The target is a bacterial DUF2442 domain-containing protein, with the sequence: MEIDVGDIRPVSVAFTADELVVTLADGRKIATPLGWYPRLRDASVAARAHFELMPMGIHWPELDEDLGIAGMLRGRPAA

The starting design is a 70-residue minibinder: PSRIIHLLIHNLRFAAQEFRGSDDDRALLALIRRIASEGDARRAIELVRRLAAGSPELARYFRPFLESLQ

The predicted pose of the binder on its target:
């Protein structure tokens, strides 16, 4: 598996009506459909807003949801 | 759990979701996750460093996590 050479650490998370948008340390943004992540799609605004940015991904403690940036870059929906 | 163990648990969970390495590397990752879940941060980190040293690809993959420990 080829690893992305950019700085893929997440630095911000935003939600639109139908997308999750993650900004990476190297300036790229990943916009992906919320329908790919049912726990996030169905969560309250407060639960969505309560996230922890981590070196390799994003953790939502209230949802016990972990989203790895490498997987987002490859276009993998949540299981 | 301590901050280090918290980081280990979740960053290794990201790795387990994406891991495409050899069977030996996957087995080592599973062992590391077990050790981290038992609270042995020093041993888990030592083994992450060994796993990362296994190839340039793994070294690049784990670099953000390992640097976060500095």
């Amino acid at each position: 598996m080829e690893i992305d050479v950019g700085d893929i650490r997440p630095v911000s998370v935003a939600f639109t009506a139908d997308e999750l948008v993650v900004t990476l340390a190297d300036g790229r943004k990943i916009a992906t459909p919320l329908g790919w992540y049912p726990r996030l799609r169905d969560a309250s605004v407060a639960a969505r807003a309560h996230f922890e940015l981590m070196p390799m991904g994003i953790h939502w403690p209230e949802l016990d949801e972990d989203l790895g940036i490498a997987g987002m870059l490859r276009g993998r929906p949540a299981a | 759990p301590s901050r280090i163990i918290h980081l280990l648990i979740h960053n290794l969970r990201f790795a387990a979701q994406e891991f495409r390495g050899s069977d030996d590397d996957r087995a080592l990752l599973a062992l590391i996750r077990r050790i981290a879940s038992e609270g042995d941060a020093r041993r888990a980190i030592e083994l992450v460093r060994r796993l990362a040293a296994g190839s340039p690809e793994l070294a690049r993959y784990f670099r953000p996590f390992l640097e976060s420990l500095q």

The site centres on target residues M54 to H59 and D64 to G68, which combine exposed methionines and accessible backbone with acidic side chains. The target's N-terminal loop and a helix bearing A70, G71 and R74 flank it. The binder engages this surface mainly through helices 1 and 4. All structures and binding outcomes here are computed, not measured. Each variant is compared with its parent, the best design up to that point.

With P64V in helix 4, predicted affinity falls sharply. The parent's proline rests against target R9 and P55, whereas the variant cannot be placed reliably on the target. The compact ring may fit here, or shape the helix, in a way valine cannot.

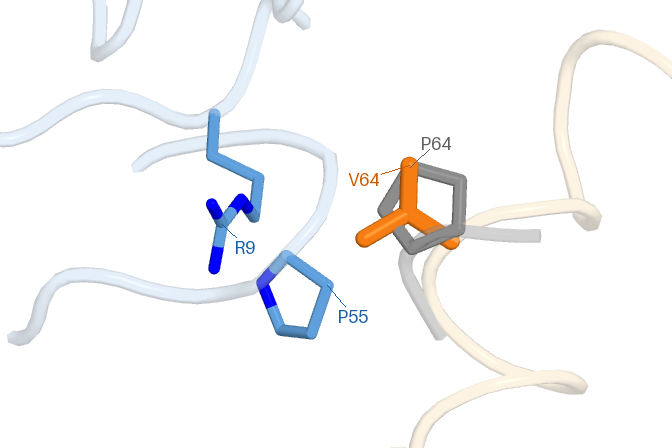
P64V beside target R9 and P55, with the old side chain gray, the new one orange and target residues blue. The close-ups each come from a single predicted structure, whose polar contacts are dashed; the discussion ignores those that don't recur across predictions.

E18H, in helix 1, brings a large fall in predicted affinity. The glutamate contacts target A70 and G71 and forms salt bridges with R74 and R76. Histidine leaves the binding mode uncertain, plausibly because it removes a negative charge beside these arginines.

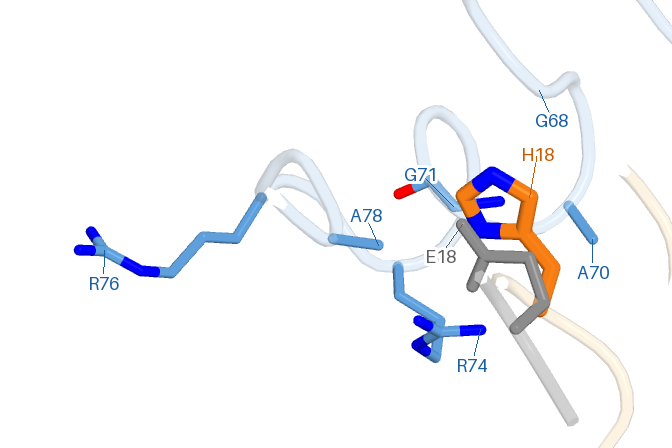
E18H with target G68, A70, G71, R74, R76 and A78.

Y61Q lowers predicted affinity. In the parent, this helix 4 tyrosine lies against target I3 and M56. The variant has no dependable docked structure, and polar, flexible glutamine is probably a poorer partner for these hydrophobic residues.

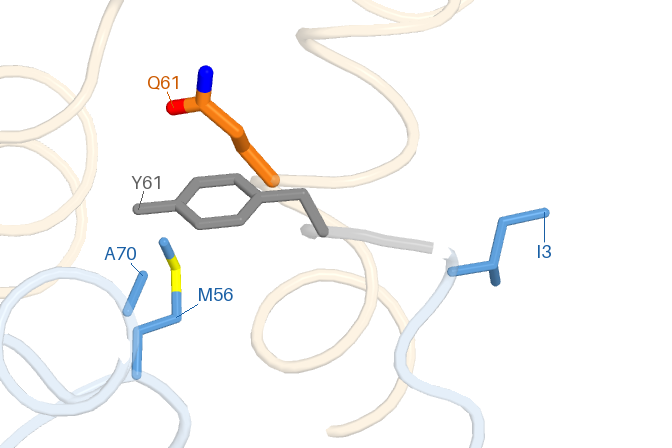
Y61Q with target I3, M56 and A70.

Predicted affinity also falls with Y61F, again without a reliable placement. Phenylalanine keeps the ring that meets target I3 and M56, so the hydroxyl appears to matter too, although the parent's contacts do not show why.

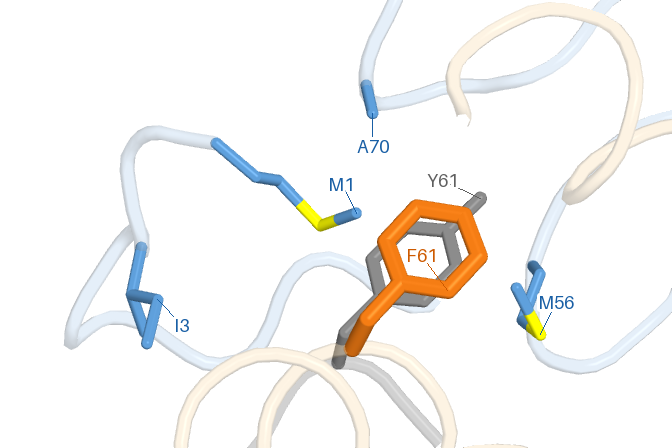
Y61F with target M1, I3, M56 and A70.

F14M, in helix 1, causes a steep fall in predicted affinity. The phenylalanine sits centrally, touching target M54, M56 to I58 and D66 to G68. Methionine is also hydrophobic but more flexible, and with no trustworthy model of this complex, the cause is unresolved.

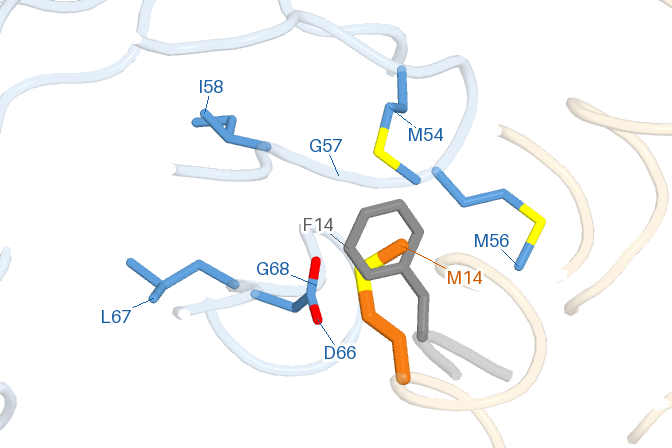
F14M among target M54, M56, G57, I58, D66, L67 and G68.

For P64E, predicted affinity falls far below the parent's. Glutamate could in principle pair with target R9, but no convincing binding mode emerges. As with valine, losing the proline's fit against R9 and P55 may be the cost.

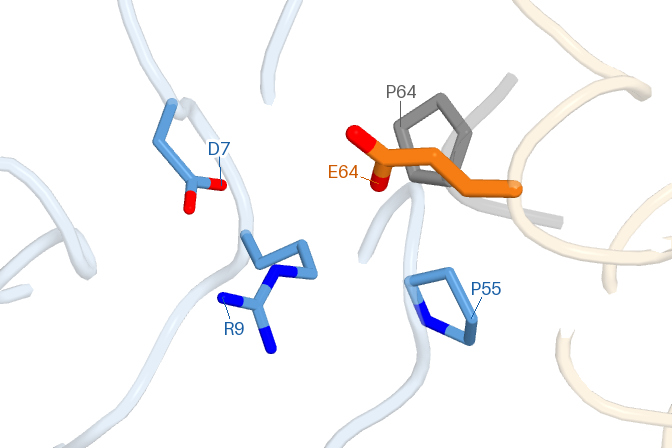
P64E with target D7, R9 and P55.

N11L lowers predicted affinity greatly and leaves the docking uncertain. This helix 1 asparagine touches target M56 and hydrogen-bonds to its backbone. Leucine is similar in size but cannot make that bond, which suggests that a polar anchor is needed amid the hydrophobic contacts.

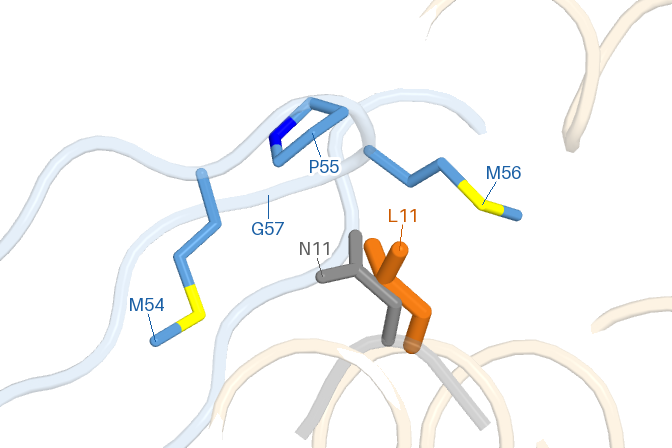
N11L laid onto the parent's pose, with target M54, P55, M56 and G57.

Under R60K, in helix 4, predicted affinity falls. Arginine only grazes target I3, while lysine settles against it and keeps the positive charge. The closer contact does not explain the loss.

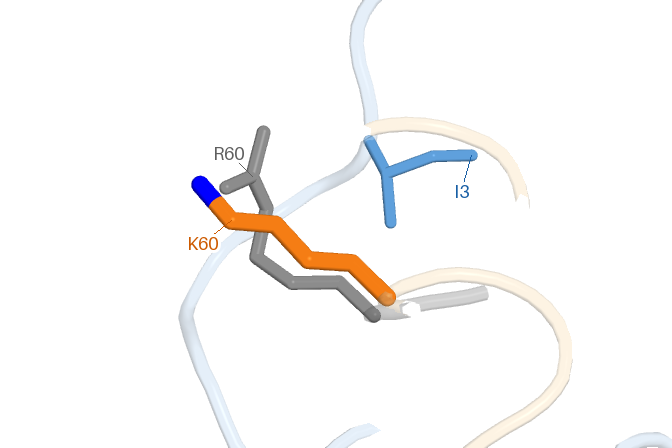
R60K beside target I3.

R13W produces a large fall in predicted affinity. From helix 1, the arginine forms salt bridges with target D64 and D66. Bulky, neutral tryptophan cannot complement this acidic patch, a likely reason why the variant finds no well-defined position.

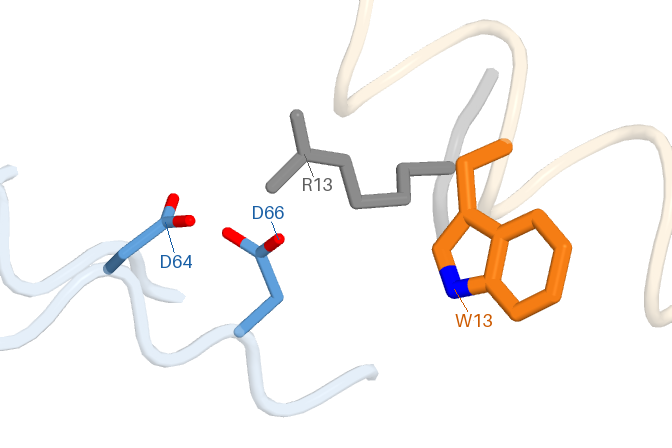
R13W with target D64 and D66.

With F65L in helix 4, predicted affinity rises sharply. Leucine contacts target M56 just as phenylalanine does, but new contacts appear elsewhere: binder L7 and N11 reach target P55, and binder E57 reaches target M1. The smaller side chain may let both helices seat more closely. This variant becomes the parent.

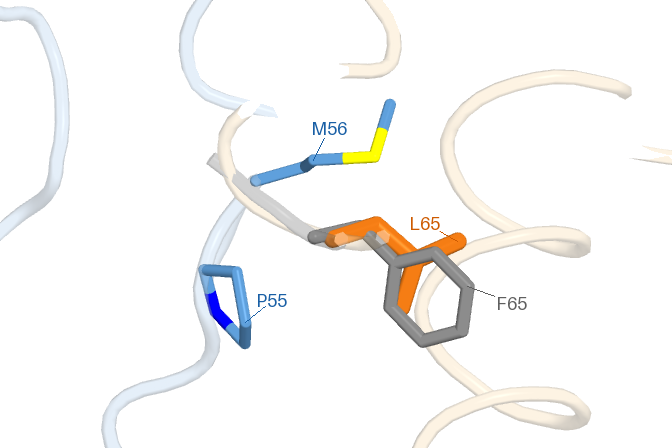
F65L with target P55 and M56.

On the new parent, R60K lowers predicted affinity steeply. Arginine brushes target I3 and V5, and lysine only I3. Binder H6, N11 and E18 lose their packing against target M54, P55 and G71, respectively. Binder L7 gains target M54 and E18 gains salt bridges to target R74 and R76, but these apparently cannot offset the shift along helix 1.

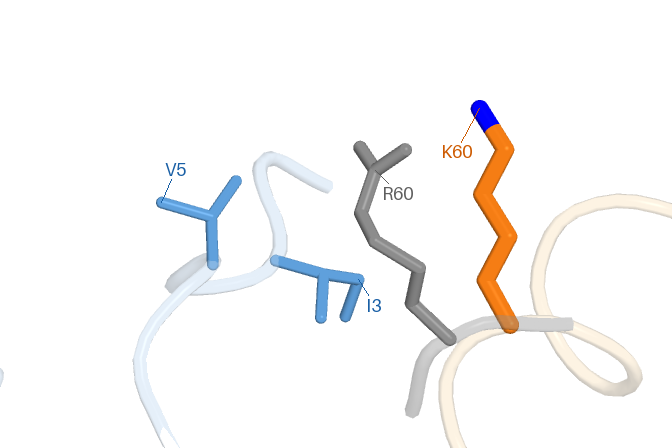
R60K with target I3 and V5.

F14M, now made alongside L65, raises predicted affinity. Methionine touches the same target residues as phenylalanine, and the only added interaction is an unfavorable approach of binder R20 to target R74, so the contacts do not account for the gain. Only F65L separates this variant from the earlier F14M variant, suggesting that the fit at position 14 depends on position 65, which shares target M56 with it. Both edits are carried forward.

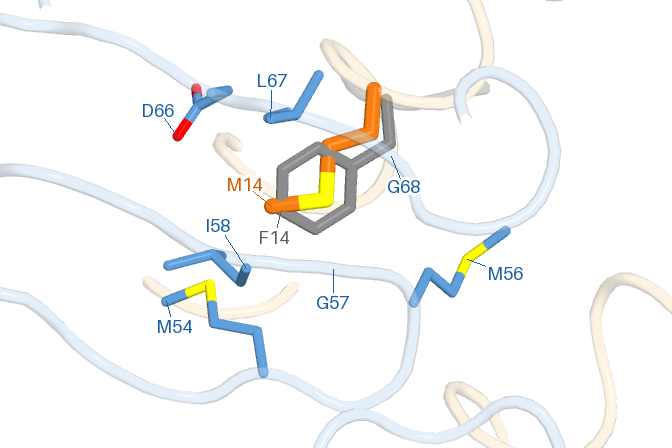
F14M among target M54, M56, G57, I58, D66, L67 and G68.

Predicted affinity falls with F62V in helix 4. Valine still touches target M56, but binder N11, E18 and R60 lose hold of target P55, A70 and V5, respectively. Binder Q17 gains a hydrogen bond to the backbone of target D66, and binder R20 leans on target R74. The larger ring may be needed to support the overall seating.

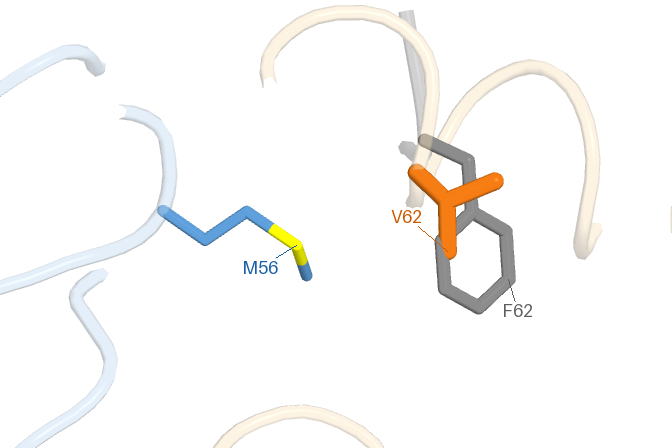
F62V beside target M56.

H10D sends predicted affinity sharply down, with no credible docked arrangement. This helix 1 histidine lies against target M54, H59 and D66 and hydrogen-bonds to the latter two. Aspartate removes the ring and would probably be repelled by D66.

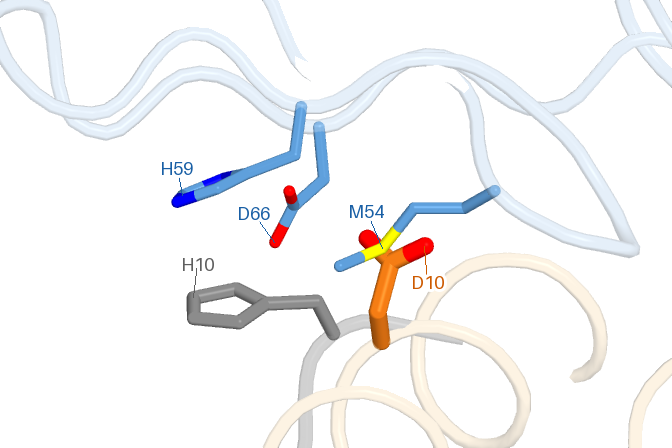
H10D laid onto the parent's pose, with target M54, H59 and D66.

H6Y leaves predicted affinity essentially unchanged. Like histidine, tyrosine at this helix 1 position hydrogen-bonds to target E52 and touches M54. It adds packing on E52 and a bond to target H59, while binder Q17 bonds to the backbone of target D66. The extra contacts bring no clear benefit, and the parent keeps H6.

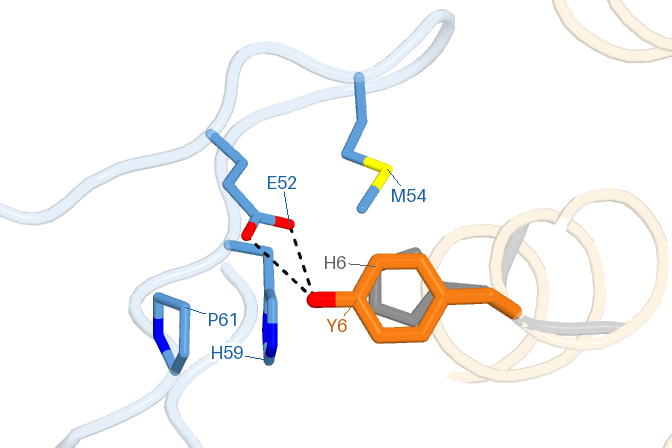
H6Y with target E52, M54, H59 and P61.

F19L, in the loop after helix 1, causes a large fall in predicted affinity. Phenylalanine reaches target M1, whereas leucine makes no consistent contact. Binder H6, N11 and E18 lose packing against target M54, P55 and G71, though E18 gains a salt bridge to target R74. The ring may help hold helix 1 in place.

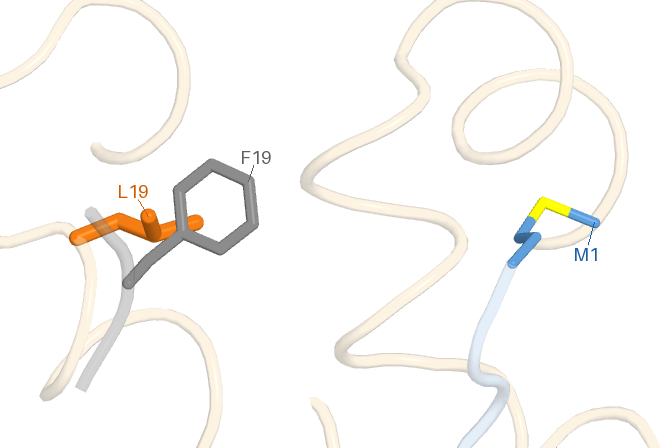
F19L beside target M1.

With E18D, predicted affinity holds about level. Aspartate keeps the contacts with target A70 and G71 and the backbone-mediated bonds to G71 and R74, and adds G68. Binder Q17 bonds to the target D66 backbone, but binder S68 leaves target P55, and binder R20 crowds target R74 and R76. Considered with E18H, this suggests that charge matters more than length here. E18 is retained.

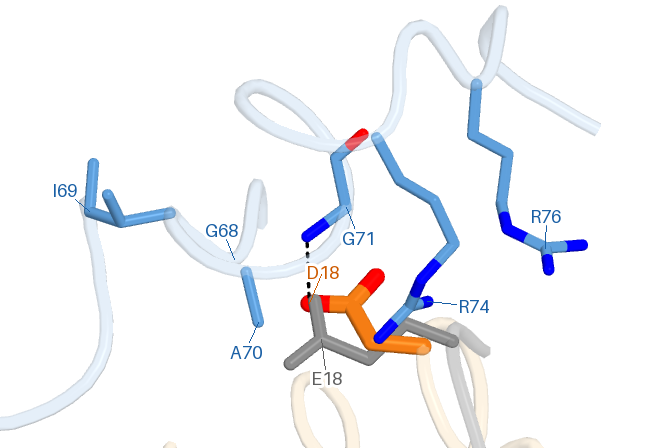
E18D with target G68, I69, A70, G71, R74 and R76.

L7G, in helix 1, lowers predicted affinity substantially. Leucine rests on target P55, while glycine merely skims M54. Binder H6, N11 and R60 lose packing against target M54, P55 and V5, despite new contacts from H6 to target E52 and from E18 to the target G68 backbone. Glycine probably both leaves a gap and destabilizes the helix.

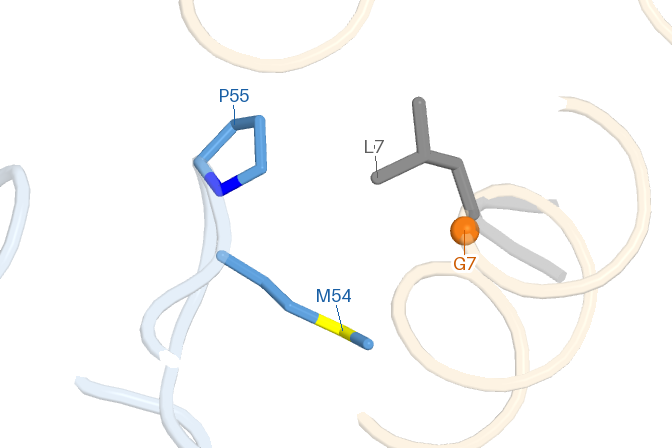
L7G with target M54 and P55.

The best design overall carries F14M/F65L, with a confidently modelled interface and predicted affinity far above that of the starting design: PSRIIHLLIHNLRMAAQEFRGSDDDRALLALIRRIASEGDARRAIELVRRLAAGSPELARYFRPLLESLQ

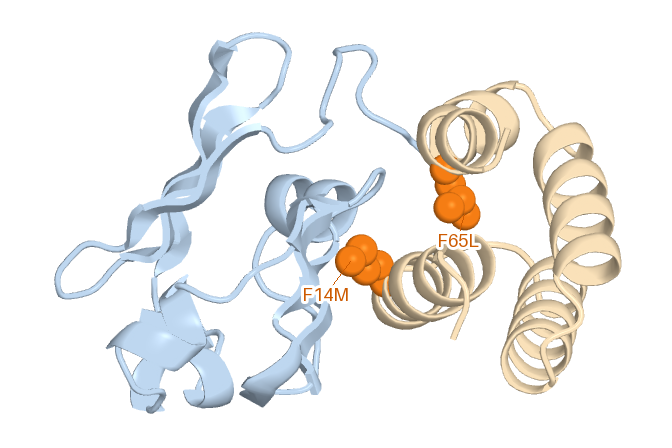
The final complex, with the target pale blue, the binder pale orange and the side chains that differ from the start as orange spheres.

The predictions favor a binder that encloses target M54, P55 and M56 in closely fitted hydrophobic side chains: leucine at 7 and 65, phenylalanine at 62, proline at 64, and methionine at 14 provided L65 is present. Binder F19, R60 and Y61 cover the target's N-terminal loop, and even conservative replacements there lower predicted affinity.

Around this core, the models favor specific polar partners: binder N11 for the target M56 backbone, H10 for target H59 and D66, and R13 for target D64 and D66. Position 18 accepts either acidic residue near target R74, and position 6 accepts histidine or tyrosine beside target E52. The predictions argue against an acid facing target D66, hydrophobic replacements for the polar anchors, and glycine at 7. Added contacts or salt bridges are not sufficient in themselves: every variant that pulls binder N11 off target P55 has lower predicted affinity, whatever it gains elsewhere.